Redesigning a nanobody against a PqqD family protein from Blautia

The target is a PqqD family protein from Blautia, possibly one domain of it, and the binder is a nanobody. Residues are numbered sequentially along each chain.

Target sequence: MKIREGFVIREIGGEILGVATGGAAEDFHGMLVLNETAREIWNGLEAGKSEADILELIVERYDVEEETARKDMKHMIEKMKEAGILIP
Starting nanobody: QVQLVESGGALVQPGGSLRLSCAASGFDVGIFAMRWYRQAPGKEREWVAGMDSFSISGSYEDSVKGRFTISRDDARNTVYLQMNSLKPEDTAVYYCNVVRRGQYWGQGTQVTVSS

Co-folded model of the target and the binder:
Amino acid sequence: MKIREGFVIREIGGEILGVATGGAAEDFHGMLVLNETAREIWNGLEAGKSEADILELIVERYDVEEETARKDMKHMIEKMKEAGILIP
Amino acid sequence: QVQLVESGGALVQPGGSLRLSCAASGFDVGIFAMRWYRQAPGKEREWVAGMDSFSISGSYEDSVKGRFTISRDDARNTVYLQMNSLKPEDTAVYYCNVVRRGQYWGQGTQVTVSS
């Protein structure tokens, strides 16, 4: 699975924003606001990393329990699929 | 289209609890950043708590940490603010907010903490 072409992540004023551009903007309306761990999950998915590898990075880099990070990541992946952001 | 309707504001004694609700329509509360703000008389509207896009975890302004909990129910498309150990300083109109194509606001709900 991969992130649909046309989504751009930018850090502006201390916020991490996701917006659709080009053809993706025809199908997705609105701006995403990501926290730090969501950005790591996004970047890992974009790079084609496995969920296990992304989870390991998050637990290593951020002071968060593994089970909490796992639940957060599964929820994020589910919502990204529902929104058409993450495609097979 | 986008509509946010807050409820649950009331008069309560110090030390009391309230749960605010924000019923959303026109978008998915799990996809877009959802936030609670408050505005006390004569003060600027200030951020209280938020849940960013896709997150199941909340973030909080320092003065409410450990007392307030933000949550959302994806099935009901509703966001909550559980407020415990309320103080007179928490008296304000509380607003639900979504960041989508811009910021959208509900009408607000009054919380008054007084003896």

The structures and effects described here all come from a structure prediction model rather than measurement, and real binding may differ.

1. What happens when two neighboring arginines in CDR3 both become smaller? The first candidate is R100K/R101N, made on the starting design, which serves as the current lead. The binder's R100 pairs backbone to backbone with the target's M31, while R101 rests against H29. The new version scores above the lead, so both replacements are carried forward. K100 keeps the backbone pairing with M31 and adds a side-chain hydrogen bond to the backbone of H29. N101 only grazes G30. Lysine retains arginine's positive charge, and its new hydrogen bond may help, though the two changes cannot be separated.

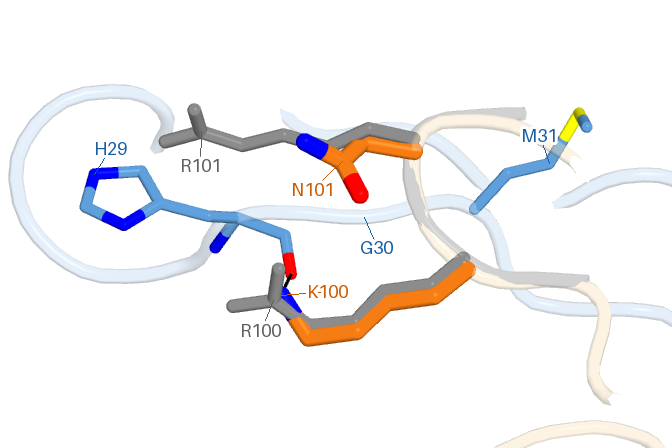
The R100K/R101N replacements near target residues H29, G30 and M31, with the old side chains in gray, the new ones in orange and the target's residues in blue. In every panel, a dashed line is a polar contact in that particular model; the description keeps to bonds found in a majority of the models.

2. Can CDR1 take an arginine in place of a phenylalanine, if a nearby arginine becomes tyrosine? This candidate is F32R/R35Y. In the current lead, the binder's F32 lies against F28, G30 and M31 of the target, and R35 forms a salt bridge with the target's E15. Predicted binding is far weaker, and the lead stands. R32 still touches F28 and its side chain hydrogen-bonds to the backbones of H29 and M31, but Y35 has only a marginal contact with V33, and the salt bridge is gone. K100 also loses its hydrogen bond to H29. Perhaps a charged side chain is a poor substitute for an aromatic one beside F28 and M31.

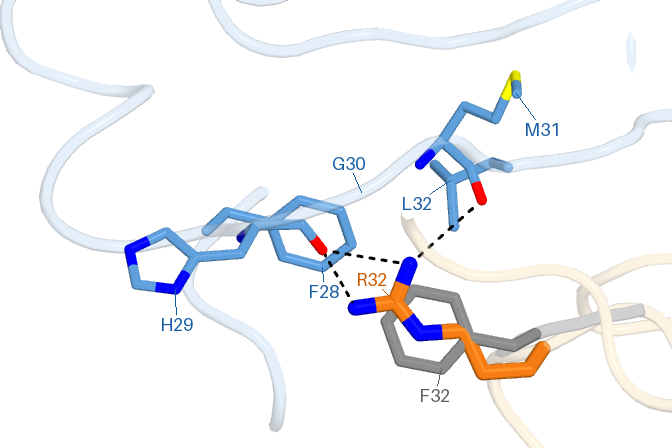
The F32R replacement near target residues F28, H29, G30, M31 and L32.

3. Would a negative charge in CDR1 pay off alongside a smaller side chain in CDR2? The candidate is G30E/F54L. The binder's G30 makes only slight contact with H75 and K79. Its F54 reaches L32, L34, M76, K79 and M80, and its backbone hydrogen-bonds to H75. The pair scores below the current lead, which is kept. E30 does gain a hydrogen bond to H75 and a contact with K79, but D28 loses its own salt bridge with K79. L54 is left touching just M76 and K79. The smaller, non-aromatic leucine probably fills this greasy site less well, though E30 may share the blame.

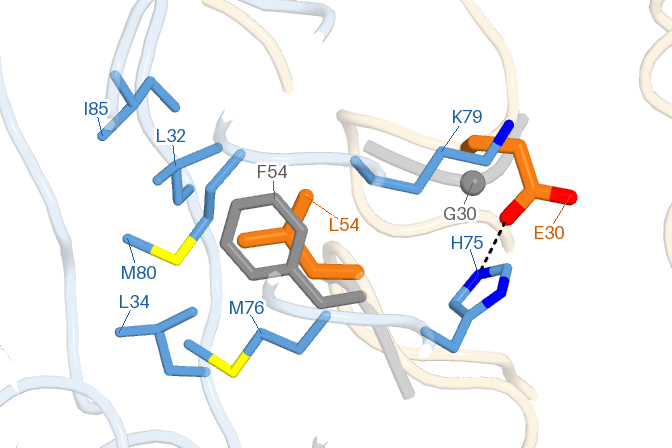
The G30E/F54L replacements, with target residues L32, L34, H75, M76, K79, M80 and I85.

4. How does CDR2 respond when two small serines become long side chains? The candidate is S53M/S55K. S53 touches the target's L32 and hydrogen-bonds to the backbone of V33 through both its own backbone and its side chain. S55 hydrogen-bonds to N35. The modelled interface deteriorates sharply, and the current lead is unchanged. M53 reaches L32 and K79, with a backbone hydrogen bond to H75, but both bonds to V33 disappear. K55 sits against D72 instead of bonding to N35. Nearby, D28 loses its salt bridge with K79, and F54 loses its backbone bond to H75. The bulkier side chains may be displacing their neighbors.

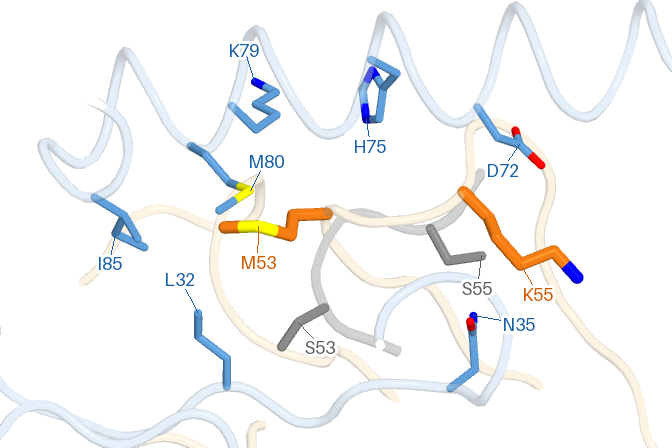
The S53M/S55K replacements, with target residues L32, N35, D72, H75, K79, M80 and I85.

5. If F32 loses its ring while F54 gains a hydroxyl, does the interface hold? The candidate is F32L/F54Y. In the current lead, F32 covers F28, G30 and M31 of the target, and F54 sits among L32, L34, M76, K79 and M80. Predicted affinity is far lower, so neither replacement is kept. The model does not place the new side chains with confidence, which means there are no new contacts to interpret. One possibility is that tyrosine's polar hydroxyl suits the mostly nonpolar surroundings of F54 poorly, but the change at F32 could matter as much.

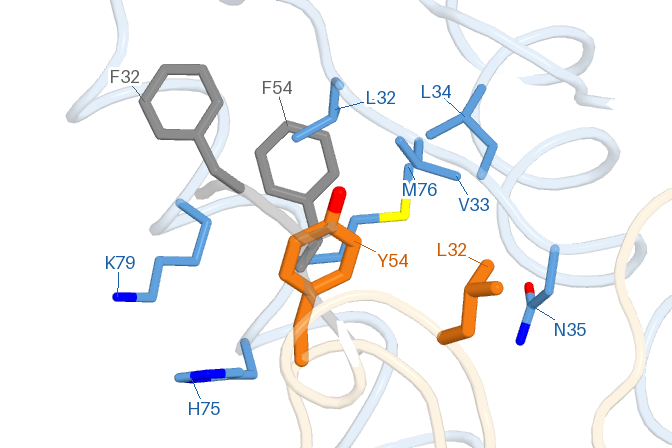
The F32L/F54Y replacements, with target residues L32, V33, L34, N35, H75, M76 and K79.

6. What if leucine takes position 54 while CDR1 gives up a charge? The candidate is D28T/F54L. D28 forms a salt bridge with the target's K79 but also lies near E82, which carries the same negative charge. F54 has the broad set of contacts already described. This version is predicted to weaken binding, and the current lead remains. T28 has no lasting contact with the target. L54 keeps L34, M76, K79 and M80 but loses L32 and the backbone bond to H75. R72 gains a hydrogen bond to H75, while I56 loses its backbone bond to D72. Uncharged threonine cannot replace the salt bridge, a likely part of the cost.

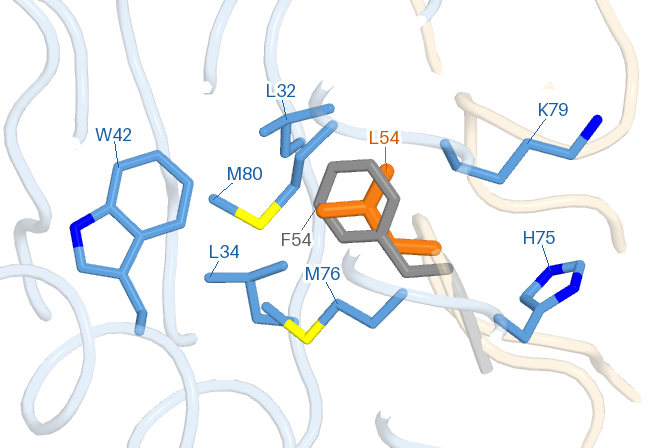
The F54L replacement, with target residues L32, L34, W42, H75, M76, K79 and M80.

7. Could CDR2 trade its greasy and charged positions, with isoleucine at 52 and aspartate at 54? The candidate is D52I/F54D. D52 touches V33 and N35 of the target, and F54 occupies its pocket of L32, L34, M76, K79 and M80. The result falls far below the current lead, which carries on. Neither new side chain is placed reliably, so the contacts offer no explanation. A small charged residue where a large aromatic one sat among leucines and methionines is a reasonable suspect, but I52 was changed too.

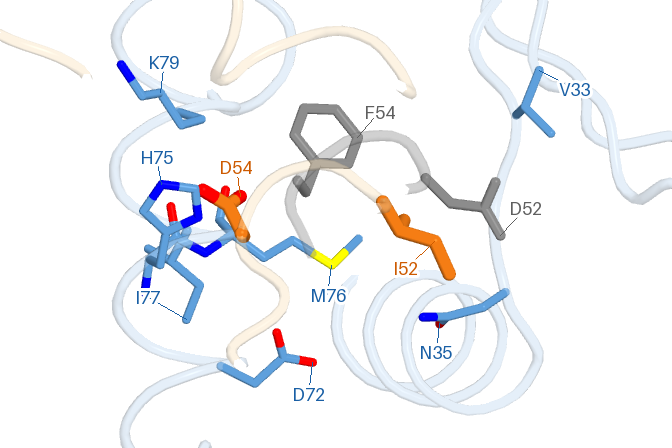
The D52I/F54D replacements laid onto the earlier design's pose, with target residues V33, N35, D72, H75, M76, I77 and K79.

8. Does more bulk help at positions 28 and 53? The candidate is D28Y/S53I. D28 holds the salt bridge with the target's K79, and S53 touches L32 and makes its two hydrogen bonds to the backbone of V33. Predicted binding is much weaker, and the current lead keeps its place. The model gives no dependable position for either new residue. Still, tyrosine lacks the charge to pair with K79, and isoleucine's side chain cannot form the hydrogen bond that serine's did, so both changes may contribute.

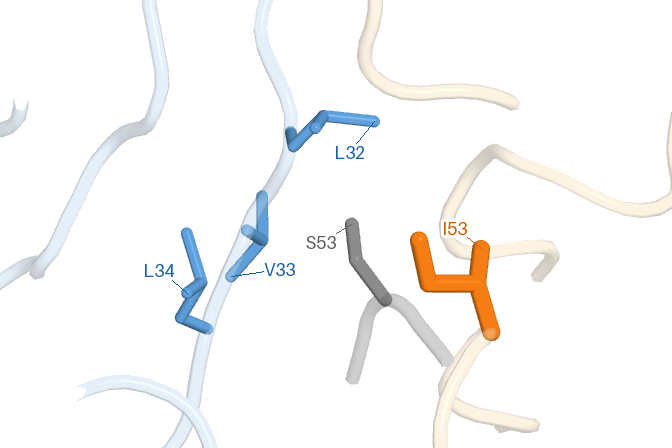
The S53I replacement, with target residues L32, V33 and L34.

9. What does isoleucine do at position 52 when F54 stays in place and CDR1 gains an asparagine? The candidate is G30N/D52I. G30 has slight contact with H75 and K79 of the target, while D52 touches V33 and N35. The pair scores below the current lead and is dropped. I52 keeps both contacts and adds L34, and N30 sits against K79. S57 also gains a hydrogen bond to D72. However, D28 loses its salt bridge with K79, and F54 moves off L34 and onto I85. Crowding from N30 near K79 might disturb that salt bridge, though the model cannot assign the loss to one replacement.

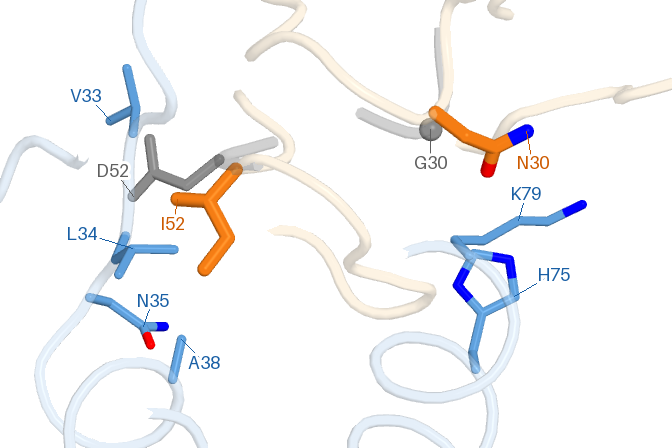
The G30N/D52I replacements, with target residues V33, L34, N35, A38, H75 and K79.

10. Will polar side chains at positions 30 and 56 find partners on the target's helix? The candidate is G30Q/I56H. G30 has little contact, whereas I56 lies against K71, D72 and H75 and makes a backbone hydrogen bond to D72. The interface is predicted to be far weaker, so the current lead survives. Q30 touches H75 and K79 more fully, and H56 keeps a hydrogen bond to D72 and contact with H75, but K71 is lost. Histidine is more polar than isoleucine and may cover this surface less well. The contacts alone hardly account for so large a drop.

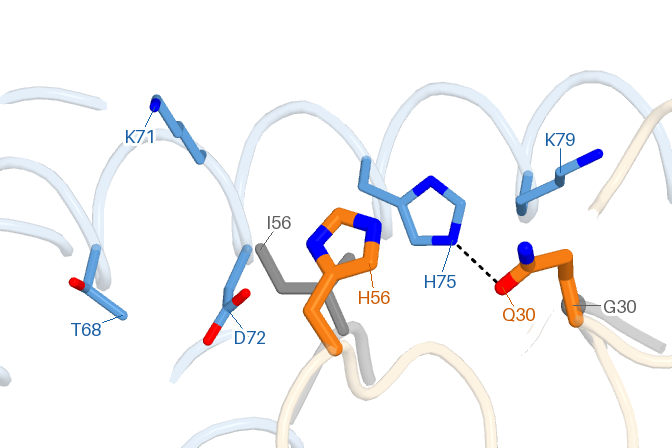
The G30Q/I56H replacements, with target residues T68, K71, D72, H75 and K79.

11. Is a longer acid at position 28 as good as a shorter one, and can an arginine at 55 exploit D72? The candidate is D28E/S55R. D28 has its salt bridge with K79, and S55 hydrogen-bonds to N35. Predicted affinity drops heavily, and the current lead does not change. R55 does form a salt bridge with D72, plus a hydrogen bond to T37 and contact with N35. Yet E28 remains near the like-charged E82 without its bond to K79. F54 and I56 also lose their backbone hydrogen bonds. The added charge pair apparently does not make up for these losses.

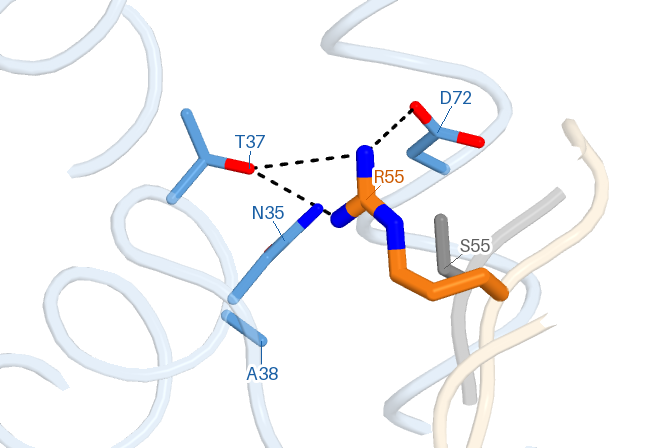
The S55R replacement, with target residues N35, T37, A38 and D72.

12. What if position 52 becomes a large aromatic while its neighbor shrinks? The candidate is D52Y/S53A. D52 touches V33 and N35 of the target, and S53 contacts L32 and bonds twice to the backbone of V33. This version is predicted to strengthen binding, so Y52 and A53 join K100 and N101 in the lead. Y52 reaches V33, L34 and N35. A53 keeps L32 and the backbone pairing with V33, giving up only the side-chain bond. F32 gains L32, while R35 loses its salt bridge with E15. Tyrosine's larger aromatic surface probably suits V33 and L34 better than a small acid, though alanine may also help.

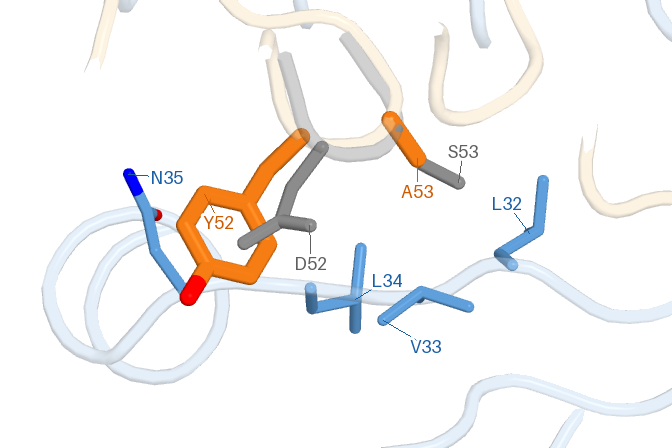
The D52Y/S53A replacements, with target residues L32, V33, L34 and N35.

13. Can serine return at position 53 if F54 becomes an acid? The candidate is A53S/F54E. In the current lead, A53 touches L32 and pairs backbone to backbone with V33, and F54 still spans L32, L34, M76, K79 and M80. The candidate ranks far below the lead and goes no further. Neither new side chain has a trustworthy position in the model. Glutamate could in principle attract K79, but its charge is a poor match for the leucines and methionines around it, which may explain much of the fall.

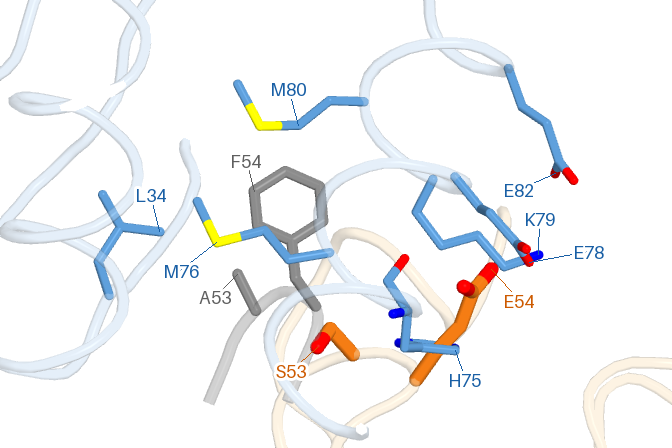
The A53S/F54E replacements laid onto the earlier design's pose, with target residues L34, H75, M76, E78, K79, M80 and E82.

14. How much do the two phenylalanines matter once Y52 is present? The candidate is F32L/F54P. F32 now lies against F28, G30, M31 and L32 of the target, and F54 keeps its wide contacts and its backbone bond to H75. Predicted binding becomes far weaker, leaving the current lead intact. Again the model settles on no clear placement for the replacements. Both lose an aromatic ring, and proline also stiffens the loop, so a poorer fit would be unsurprising.

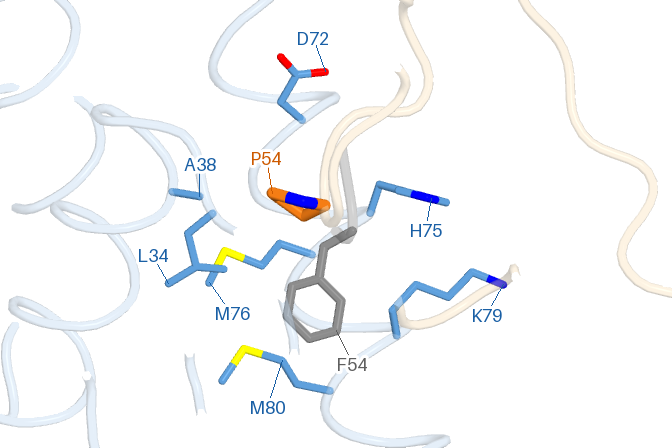
The F54P replacement, with target residues L34, A38, D72, H75, M76, K79 and M80.

15. Would glutamine do tyrosine's job at position 52, with proline placed at 57? The candidate is Y52Q/S57P. Y52 touches V33, L34 and N35 of the target, and S57 makes a backbone hydrogen bond to D72. The modelled interface deteriorates badly, and the current lead holds. Q52 touches the same three residues, so its contact list shows no deficit. P57 rests against D72 but loses the backbone bond, and S55 loses its hydrogen bond to D72 as well. Proline's backbone is less able to hydrogen-bond, a likely part of the problem.

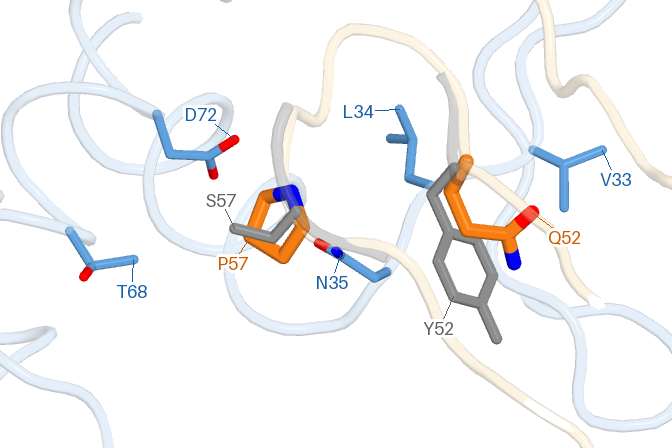
The Y52Q/S57P replacements, with target residues V33, L34, N35, T68 and D72.

16. Can aspartate return at position 52 while an aromatic takes over at 28? The candidate is D28F/Y52D. D28 pairs with the target's K79 and lies near E82, while Y52 covers V33, L34 and N35. It scores far below the current lead, and neither replacement is adopted. F28 finds no stable partner on the target, and D52 touches only V33. S55 and I56 both lose their hydrogen bonds to D72. Phenylalanine cannot form a salt bridge with K79, and aspartate offers less surface than tyrosine, so both changes plausibly hurt.

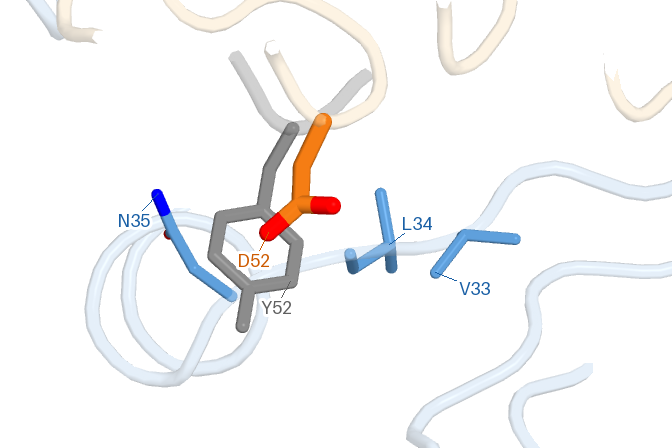
The Y52D replacement, with target residues V33, L34 and N35.

The best design overall is therefore the lead from the twelfth candidate, carrying R100K, R101N, D52Y and S53A. Its predicted binding is far stronger than that of the starting design.

Final nanobody: QVQLVESGGALVQPGGSLRLSCAASGFDVGIFAMRWYRQAPGKEREWVAGMYAFSISGSYEDSVKGRFTISRDDARNTVYLQMNSLKPEDTAVYYCNVVKNGQYWGQGTQVTVSS

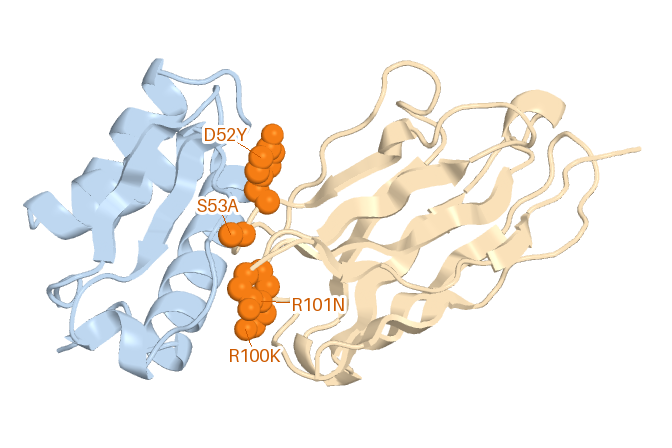
The whole final complex, with the target in pale blue, the binder in pale orange and the side chains that differ from the start as orange spheres.

What does this target want from a binder? The predictions favor a large, purely nonpolar aromatic at position 54, set among L32, L34, M76, K79 and M80. Leucine, tyrosine, aspartate, glutamate and proline all fared worse there, though always with a second change. Phenylalanine at 32, beside F28 and M31, is favored over arginine or leucine with the same caution.

Position 52 favors tyrosine against V33, L34 and N35. Position 53 seems to want something small that preserves the backbone pairing with V33: alanine appears in the best design, while methionine and isoleucine came with large losses.

At position 28, aspartate is favored for its salt bridge with K79. Threonine, tyrosine, phenylalanine and even glutamate, which keeps the charge, all accompanied weaker predictions. Glycine at 30 is best left alone, since glutamate, asparagine and glutamine brought new contacts but no predicted gain.

Facing D72, the predictions favor isoleucine at 56 and serine at 55 and 57. Long positive side chains at 55 are best avoided, even when one forms a salt bridge. In CDR3, lysine at 100 and asparagine at 101 are favored as a pair. Because every candidate changed two positions at once, these are preferences to test, not separate proven effects. The broader lesson is that a new contact is worth little if it disrupts the ones already in place.